# Fitting a nanobody to a DUF3870 domain

A surface that mixes charged side chains, small hydrophobic patches and exposed backbone is awkward to bind: a partner has to cover the greasy parts while compensating each polar group it takes away from water. That is the problem at this arginine-rich site on a DUF3870 domain-containing protein from a Bacillota bacterium.

The target sequence: MPVGGRRVKTYYIVGDAQVASNNPIQQQYGAFFVGLEVNVHGHIIEASCNAILPLTRDFVRRLLVGRNINDIEEICADVDRYYHGSSQRTIIVALKDAHKKYSSKIASQREN

The starting nanobody: EVQLVESGGGLVQAGGSLRLSCVASGITISNDILAWYRQPPGNERDWVATIKIFGTFYADSVKGRFTVSRDNAKNTLYLQMNSLEPEDTATYYCWDDDRKIWGQGTLVTVSS

Co-folded model of the target and the binder:
């Protein structure tokens, strides 16, 4: 394989969703995380989450990889349409949080 | 032995077309998330296109000019590249996201 220049330039973002906001223990037990590897344009290169079942983690990954986080409403519509688990709303919240972090931390960066 | 082997690269004049192939052996790639990346000389590898069972996704720089597809009977991923420009010059790699394997690459040179 060729050497040098092989890395895809990406940034890692974690979107969070918390269940009920008044107790530190709930952050430890109820937090849902979606991790996204994105390029500067918001294309999702890799995705993972902390769901317990490997099948659930893989389904969420398959739903997200290849999409652009800027299309957040379309992504969330597909979660609503295809993901019928109890964490559906939590996944949507986490994805919207990831979009917010991408927009504020990566999309807004400029170099002259 | 599991491998992805790209072919179809070469020298083409600007405005021309090429079709790249990525043949998988030792694995079945039907239903996998598959992608094309490219590495311009002296630069990092960039995402080009992704194909999933449900749809296809493209980098803005290639939308309308490139088409990703697969032929499950031939265990092959394709990239049809039309209206080629010198900035499309790169080594093109296929990627199987489910198995985390890269092909060895095929060189595309677009001359004016």
């Amino acid at each position: 394989m060729p050497v040098g220049g092989r890395r895809v330039k990406t940034y890692y973002i974690v979107g969070d969703a918390q269940v009920a906001s008044n107790n530190p223990i709930q952050q430890q037990y109820g937090a849902f995380f979606v991790g996204l590897e994105v390029n500067v344009h918001g294309h999702i290169i890799e995705a993972s989450c902390n769901a317990i079942l490997p099948l659930t983690r893989d389904f969420v990954r398959r739903l997200l990889v290849g999409r652009n986080i800027n299309d957040i409403e379309e992504i969330c519509a597909d979660v609503d349409r295809y993901y019928h688990g109890s964490s559906q709303r939590t996944i949507i919240v986490a994805l919207k949080d990831a979009h917010k972090k991408y927009s504020s931390k990566i999309a807004s960066q400029r170099e002259n | 032995e599991v491998q992805l082997v790209e072919s179809g690269g070469g020298l083409v004049q600007a405005g021309g077309s090429l079709r790249l192939s990525c043949v998988a052996s030792g694995i079945t790639i039907s239903n996998d998330i598959l992608a094309w990346y490219r590495q311009p000389p002296g630069n990092e590898r960039d995402w080009v296109a992704t194909i999933k069972i449900f749809g296809t996704f493209y980098a803005d720089s290639v939308k309308g000019r490139f088409t990703v597809s697969r032929d499950n009977a031939k265990n092959t991923l394709y990239l049809q590249m039309n209206s080629l420009e010198p900035e499309d010059t790169a080594t093109y790699y296929c990627w199987d996201d489910d198995r985390k394997i890269w092909g060895q690459g095929t060189l595309v040179t677009v001359s004016s």

Every structure and outcome here reflects how a prediction model sees the interface, and none comes from an experiment. Numbering runs sequentially along each chain rather than by an antibody scheme. Each round mutates the reference, meaning the best nanobody so far, and is compared with it.

## Round 1: Phe57→Ser

Phe57, in the nanobody's CDR2, lies against target Gly66 and Arg67. With serine there, computed binding goes up, and this design becomes the reference. Ser57 hydrogen-bonds to the Gly66 backbone, which may be worth more in this pose than the ring's packing. Elsewhere, binder Trp102 reaches target Val8, while binder Phe54 leaves target Tyr82.

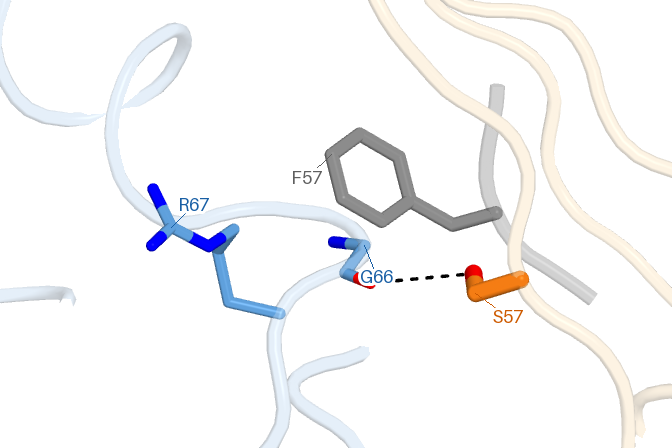
Phe57→Ser, with the old side chain in gray, the new one in orange, and target Gly66 and Arg67 in blue. Throughout, dashed lines are the polar contacts of just the one model drawn; some don't hold up in repeat predictions, and the text doesn't count them.

## Round 2: Ser57→Tyr and Asp97→Phe

Ser57 holds that backbone bond, while Asp97 in CDR3 forms a salt bridge with target Arg61 but sits near the target's acidic Glu46. The double mutant is a better predicted binder and is carried forward.

The pose shifts. Tyr57 rests on target Arg67, and Phe97 covers target Ile45, Val65 and Gly66, its backbone hydrogen-bonding to Arg61. Binder Thr50 now bonds to the Gly66 backbone. Burying a hydrophobic patch and relieving charge repulsion is a plausible explanation, although the two mutations cannot be credited separately.

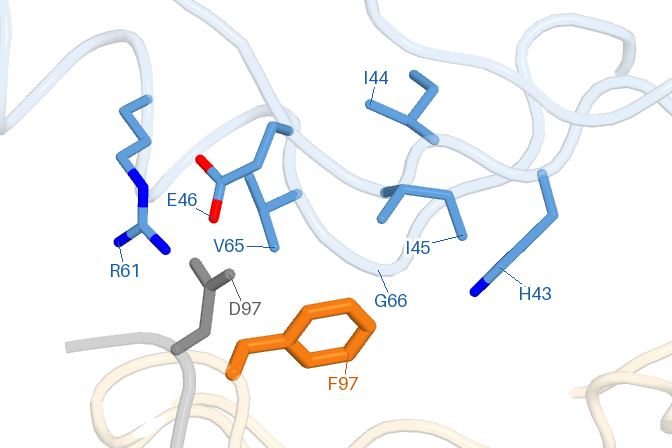
Asp97→Phe with target Ile45, Glu46, Arg61, Val65 and Gly66.

## Round 3: Thr50→Glu

Thr50 in CDR2 both touches target Gly66 and bonds to its backbone. Glutamate is predicted to diminish binding sharply. It keeps the contact but loses the bond, and the backbone of binder Asn31 lets go of target Arg62. A longer, charged side chain probably fits badly so close to the target's main chain.

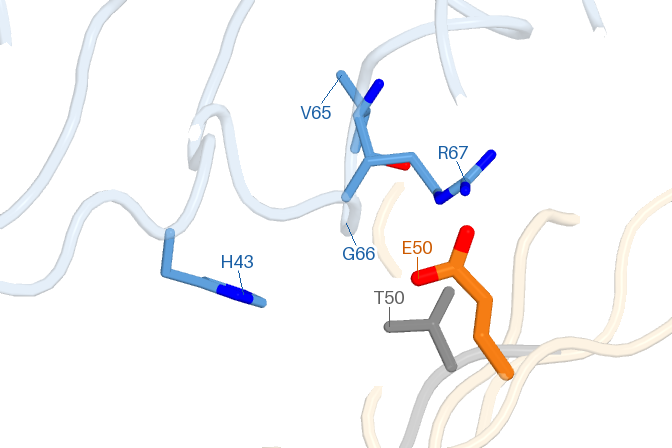
Thr50→Glu beside target His43, Val65, Gly66 and Arg67.

## Round 4: Lys52→Arg and Phe97→Tyr

Lys52 in CDR2 donates hydrogen bonds to the target backbone at Arg62, Leu63 and Val65 and leans on Arg67; Phe97 covers the Ile45–Val65 patch. Together these mutations give a far poorer predicted binder.

The contacts do little to explain it. Both new residues keep the old interactions, and Tyr97 adds a bond to target His43. Arg52 does bring positive charge near target Arg67, and binder Phe54 loses target Arg62, but either mutation could be responsible.

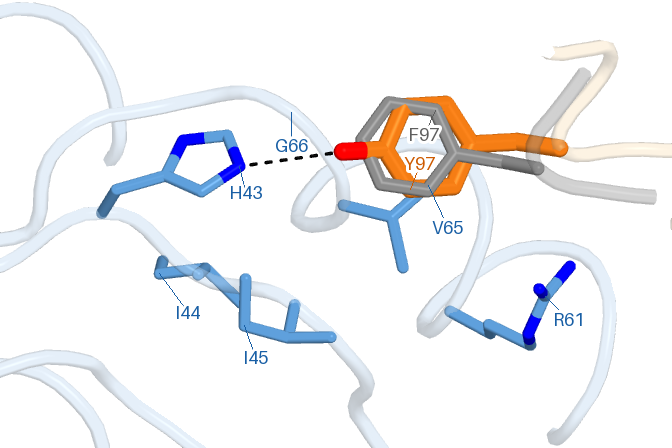
Phe97→Tyr among target His43, Ile45, Arg61, Val65 and Gly66.

## Round 5: Asn31→Phe and Phe97→Leu

Asn31 in CDR1 bonds through its backbone to target Arg62, and Phe97 sits on the hydrophobic patch. Computed binding goes down steeply. The variant cannot be placed reliably on the target, so there are no new contacts to interpret or to divide the blame.

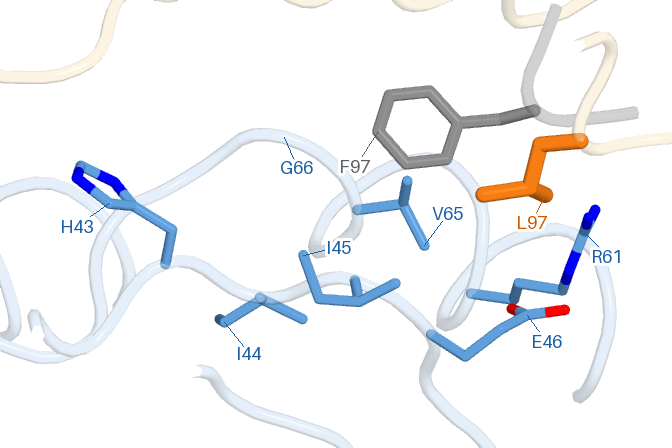
Phe97→Leu with target Ile45, Arg61, Val65 and Gly66.

## Round 6: Phe97→Trp

The Phe97 ring touches target Ile45, Val65 and Gly66. Enlarging it leaves predicted binding about the same, and the reference keeps phenylalanine. Trp97 preserves the packing and the backbone bond, although binder Asp98 loses its salt bridge to target Arg61. The patch seems to have room for an indole without rewarding it.

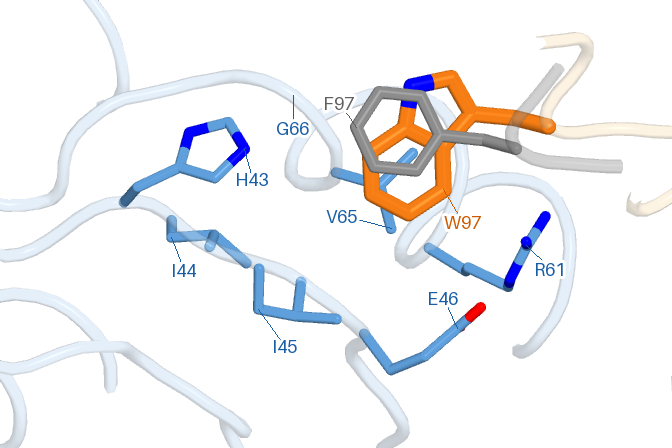
Phe97→Trp against target Ile45, Arg61, Val65 and Gly66.

## Round 7: Thr50→Arg and Phe97→Met

Thr50 and Phe97 meet at target Gly66, the first bonding to its backbone and the second lying against it. This pair is predicted to diminish binding greatly, and no dependable pose emerges. Arginine may be too long for position 50, as glutamate seems to be, but the loss of the ring could also matter.

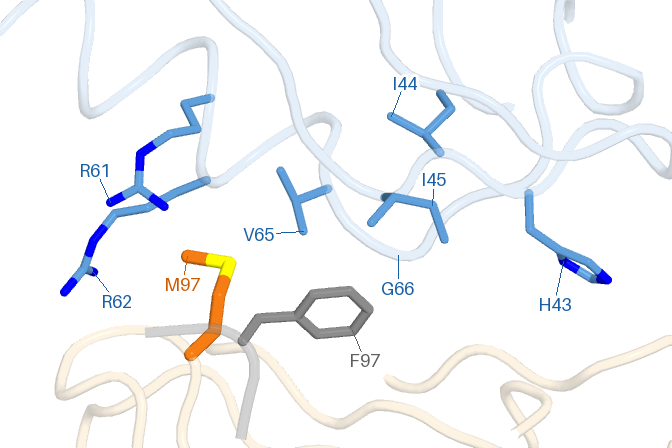
Phe97→Met with target Ile45, Arg61, Arg62, Val65 and Gly66.

## Round 8: Ile33→Leu and Phe54→Leu

Ile33 in CDR1 contacts target Arg62 and Val65, while Phe54 in CDR2 nestles among the target's helical residues Phe59, Arg62, Leu63 and Tyr82. The result is a poorer predicted binder. Leu33 keeps its partners, but Leu54 retains only Tyr82, suggesting that thinner packing contributes.

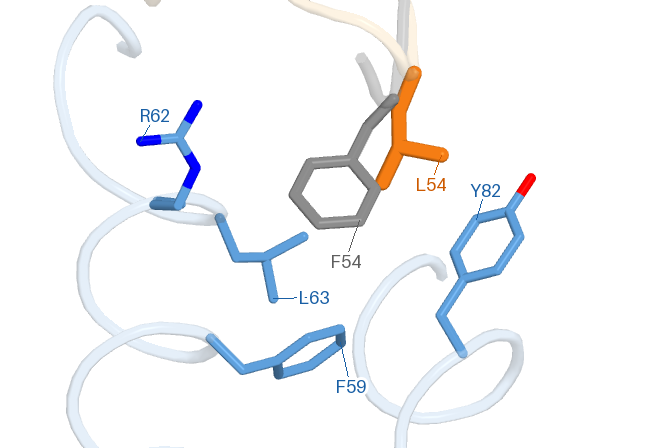
Phe54→Leu among target Phe59, Arg62, Leu63 and Tyr82.

## Round 9: Ile33→Leu

Here only Ile33, on target Arg62 and Val65, is changed. Computed binding goes down. Leucine touches the same residues, so the contacts offer no clear cause; perhaps isoleucine's β-branched shape fits more snugly or steadies the loop.

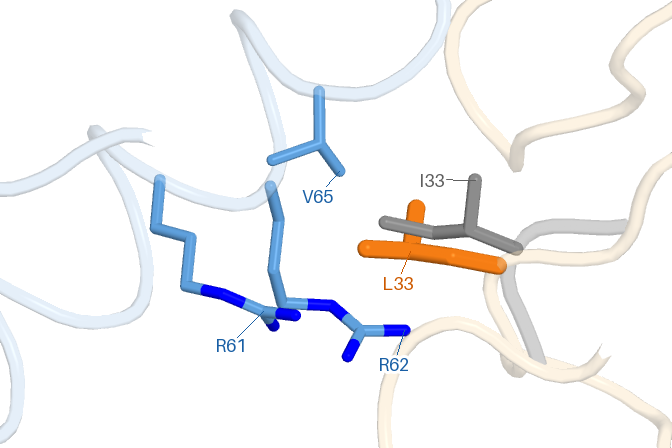
Ile33→Leu beside target Arg61, Arg62 and Val65.

## Round 10: Phe54→Leu

Now only Phe54 changes, where it spans target Phe59, Arg62, Leu63 and Tyr82. This too is predicted to diminish binding, so each mutation from round 8 carries its own cost. Leu54 reaches just Leu63 and Tyr82, and the broad ring probably fills the space better.

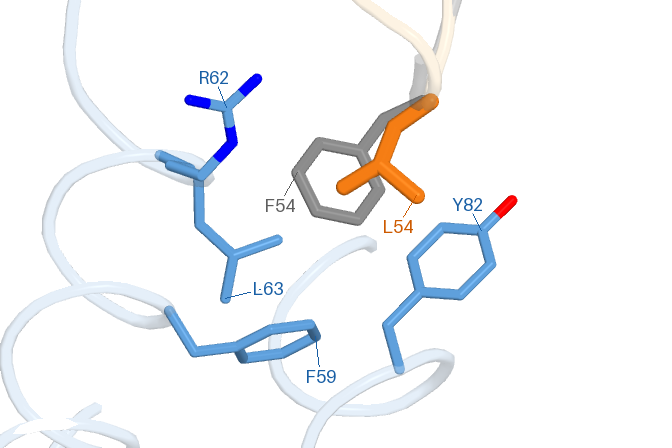
Phe54→Leu with target Phe59, Arg62, Leu63 and Tyr82.

## Round 11: Phe97→Asn

A small amide replaces the ring over target Ile45, Val65 and Gly66. Computed binding holds roughly level, and the reference stays.

The nanobody shifts, and Asn97 hydrogen-bonds to target Glu46 and Arg61. Binder Trp47 picks up target Ile45, while Thr50 loses its bond to the target backbone. Polar contacts in an adjusted pose apparently make up for the lost packing.

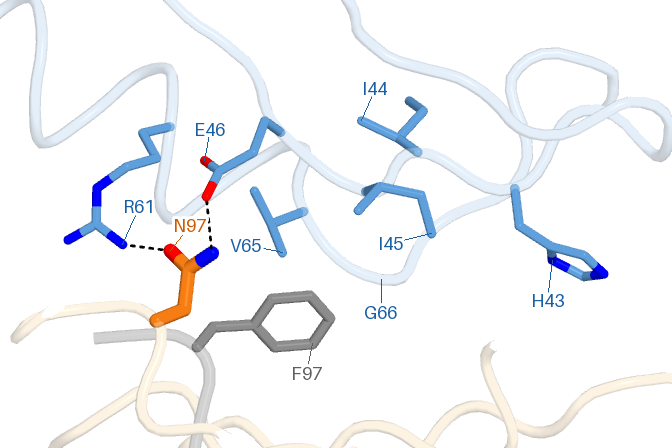
Phe97→Asn near target Ile45, Glu46, Arg61 and Val65.

## Round 12: Lys52→Trp

Lys52 points its amine at the target backbone of Arg62, Leu63 and Val65. Tryptophan makes a much poorer predicted binder. Those bonds vanish, and the indole lies on target Arg62, Leu63 and Tyr82, while binder Phe54 loses Arg62 and Leu63. The two rings seem to compete for one surface.

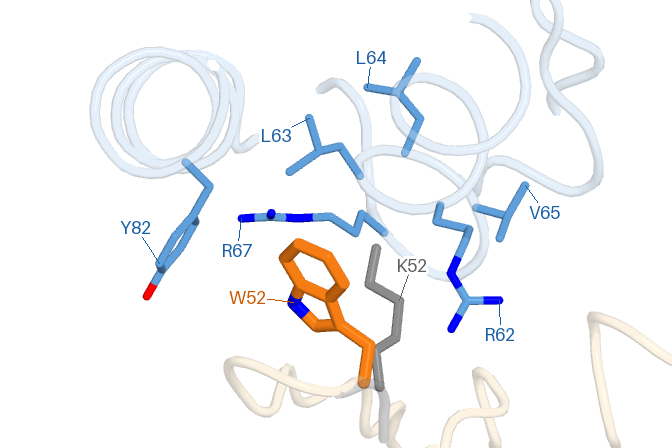
Lys52→Trp with target Arg62, Leu63, Val65, Arg67 and Tyr82.

## Round 13: Lys52→Tyr and Phe54→Asn

These CDR2 neighbours share target Arg62 and Leu63, Lys52 bonding to their backbone and Phe54 resting against them. With both replaced, computed binding goes far down. Tyr52 still bonds to the target backbone at Arg62 and Val65, but Asn54 only grazes Tyr82. Lost packing at 54 and added bulk at 52 could both contribute.

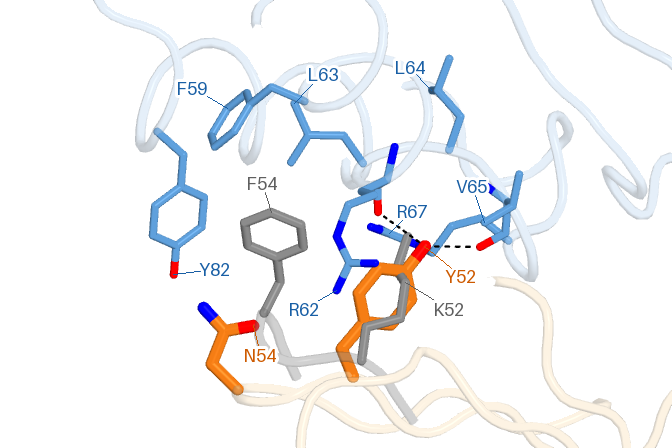
Lys52→Tyr and Phe54→Asn with target Phe59, Arg62, Leu63, Val65 and Tyr82.

## Round 14: Tyr57→Phe and Lys100→Tyr

Tyr57 lies on target Arg67, and Lys100 in CDR3 pairs with target Glu46 while sitting near the like charge of Arg61. The combination is predicted to boost binding and becomes the reference.

Phe57, the starting residue restored, stays on Arg67. Tyr100 rests against Glu46 and hydrogen-bonds to both it and Arg61. A neutral hydroxyl may suit these opposite charges better than lysine does, though neither mutation is tested alone.

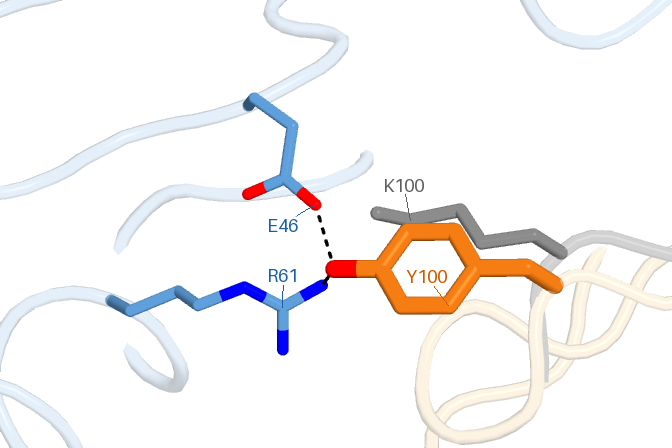
Lys100→Tyr beside target Glu46 and Arg61.

## Round 15: Thr50→Ala and Phe97→Leu

Thr50 offers its hydroxyl to the target's Gly66 backbone, next to the patch under Phe97. Changing both yields a far poorer predicted binder, with a placement too uncertain to read. Losing the hydroxyl, introducing the leucine, or both may be responsible.

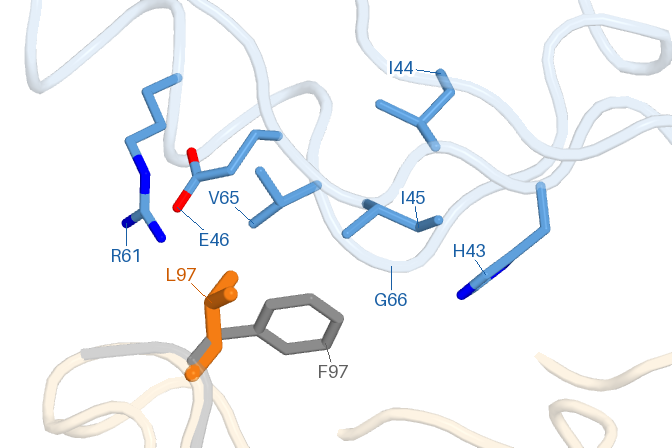
Phe97→Leu, with the variant laid onto the earlier design's pose, near target Ile45, Arg61, Val65 and Gly66.

## Round 16: Lys52→Glu

Lys52 bonds to the target backbone at Arg62, Leu63 and Val65, close to positively charged Arg67. Reversing its charge is predicted to diminish binding severely. Glu52 makes only glancing contact with these residues. A carboxylate cannot donate to backbone carbonyls and probably repels them, whatever attraction Arg67 offers.

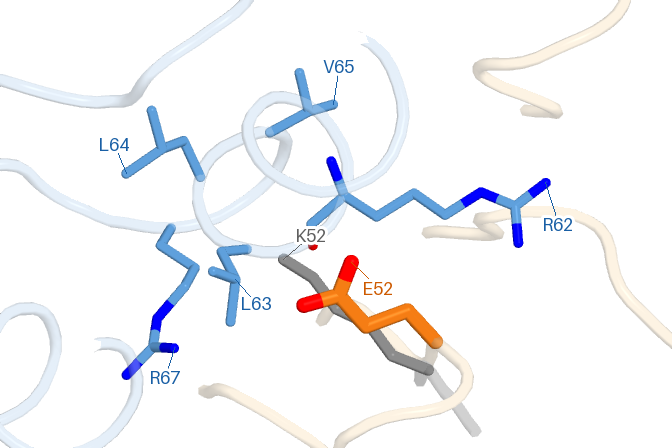
Lys52→Glu with target Arg62, Leu63, Val65 and Arg67.

## Round 17: Lys52→Thr

The same lysine, with its backbone bonds and its closeness to target Arg67, gives way to a short neutral residue. Computed binding goes up, making this the reference.

Thr52 only brushes target Arg62 and Val65, so lysine's bonds are dispensable. Binder Phe54 regains target Phe59 and Arg62, lost in round 14, while Tyr100 gives up its bond to target Arg61. Glu52 also restores that Phe54 packing, so the likelier advantage is shedding a charge without adding bulk.

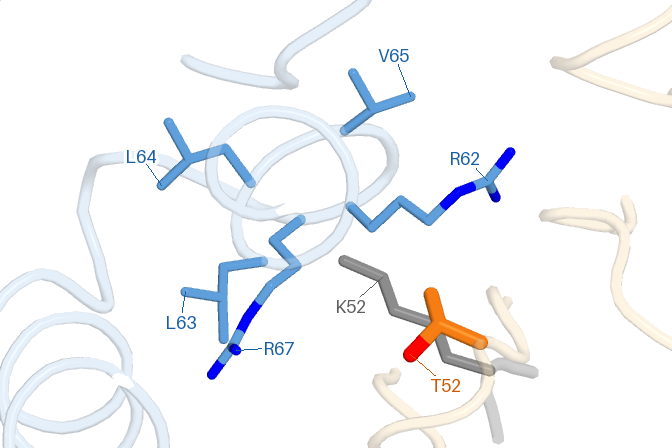
Lys52→Thr with target Arg62, Leu63, Val65 and Arg67.

## Round 18: Phe97→Leu

Phe97 still covers target Ile45, Val65 and Gly66 and bonds through its backbone to Arg61. Leucine alone makes a much poorer predicted binder. The pose shifts, and Leu97 holds only Val65. It seems to supply neither an aromatic ring's coverage nor asparagine's compensating hydrogen bonds, which may also bear on rounds 5 and 15.

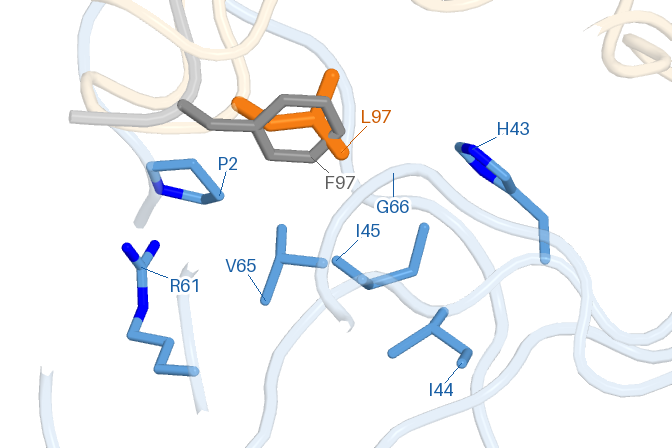
Phe97→Leu with target Pro2, Ile45, Arg61, Val65 and Gly66.

## Round 19: Phe54→Ile

Phe54 contacts target Phe59, Arg62, Leu63 and Tyr82. With isoleucine, computed binding goes down. Ile54 keeps Leu63 and Tyr82 and adds target Asp78, but like leucine it misses Phe59 and Arg62, again suggesting that the ring's breadth matters.

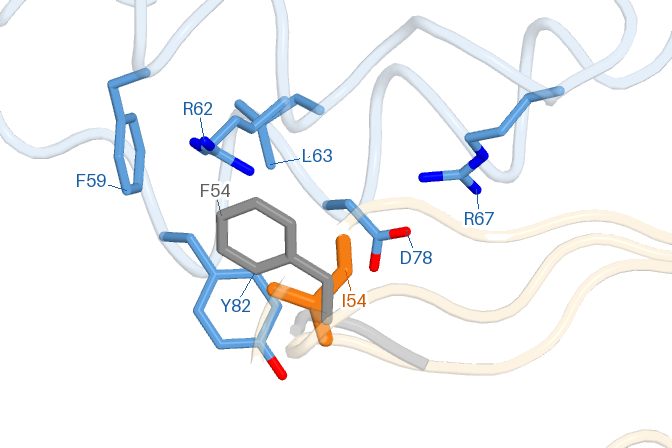
Phe54→Ile among target Phe59, Arg62, Leu63, Asp78 and Tyr82.

## What the target wants

The best design is that of round 17, a far better predicted binder than the start, with a confidently modelled interface. Its net mutations are Lys52→Thr, Asp97→Phe and Lys100→Tyr.

Its sequence: EVQLVESGGGLVQAGGSLRLSCVASGITISNDILAWYRQPPGNERDWVATITIFGTFYADSVKGRFTVSRDNAKNTLYLQMNSLEPEDTATYYCWDFDRYIWGQGTLVTVSS

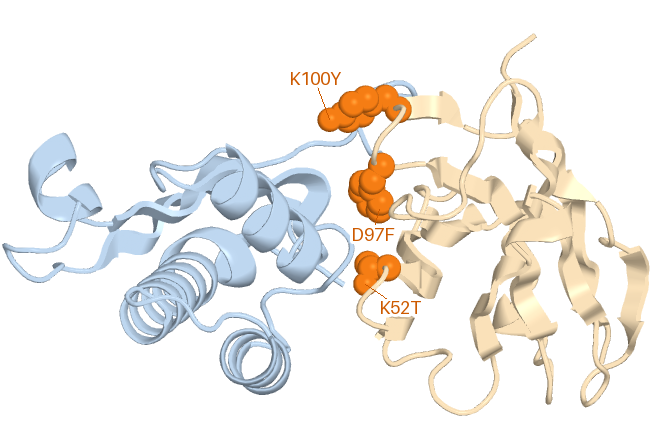
The final complex, with the target in pale blue, the nanobody in pale orange, and side chains that differ from the start as orange spheres.

The predictions favor aromatic rings on the hydrophobic patches: binder Phe54 among target Phe59, Arg62, Leu63 and Tyr82, and binder Phe97 over target Ile45, Val65 and Gly66. Tryptophan or asparagine does about as well at 97. Binder position 33 prefers isoleucine to leucine, and Thr50 seems well matched to the target's Gly66 backbone. Position 52 does best small and neutral.

Around these, binder Asp98 pairs with target Arg61 and Arg62, binder Tyr100 bonds to target Glu46, and the nanobody's Tyr37, Arg45, Trp47, Trp95 and Trp102 between them cover the target's N-terminus and His43, though none of these is tested alone. Position 57 is less settled, since serine is favored in the starting design and phenylalanine returns only alongside another mutation.

The predictions disfavor leucine at 97, leucine or isoleucine at 54, glutamate at 50, and a bulky ring or an acid at 52. Despite the target's many arginines, they give no reward for adding negative charge where a side chain faces its backbone.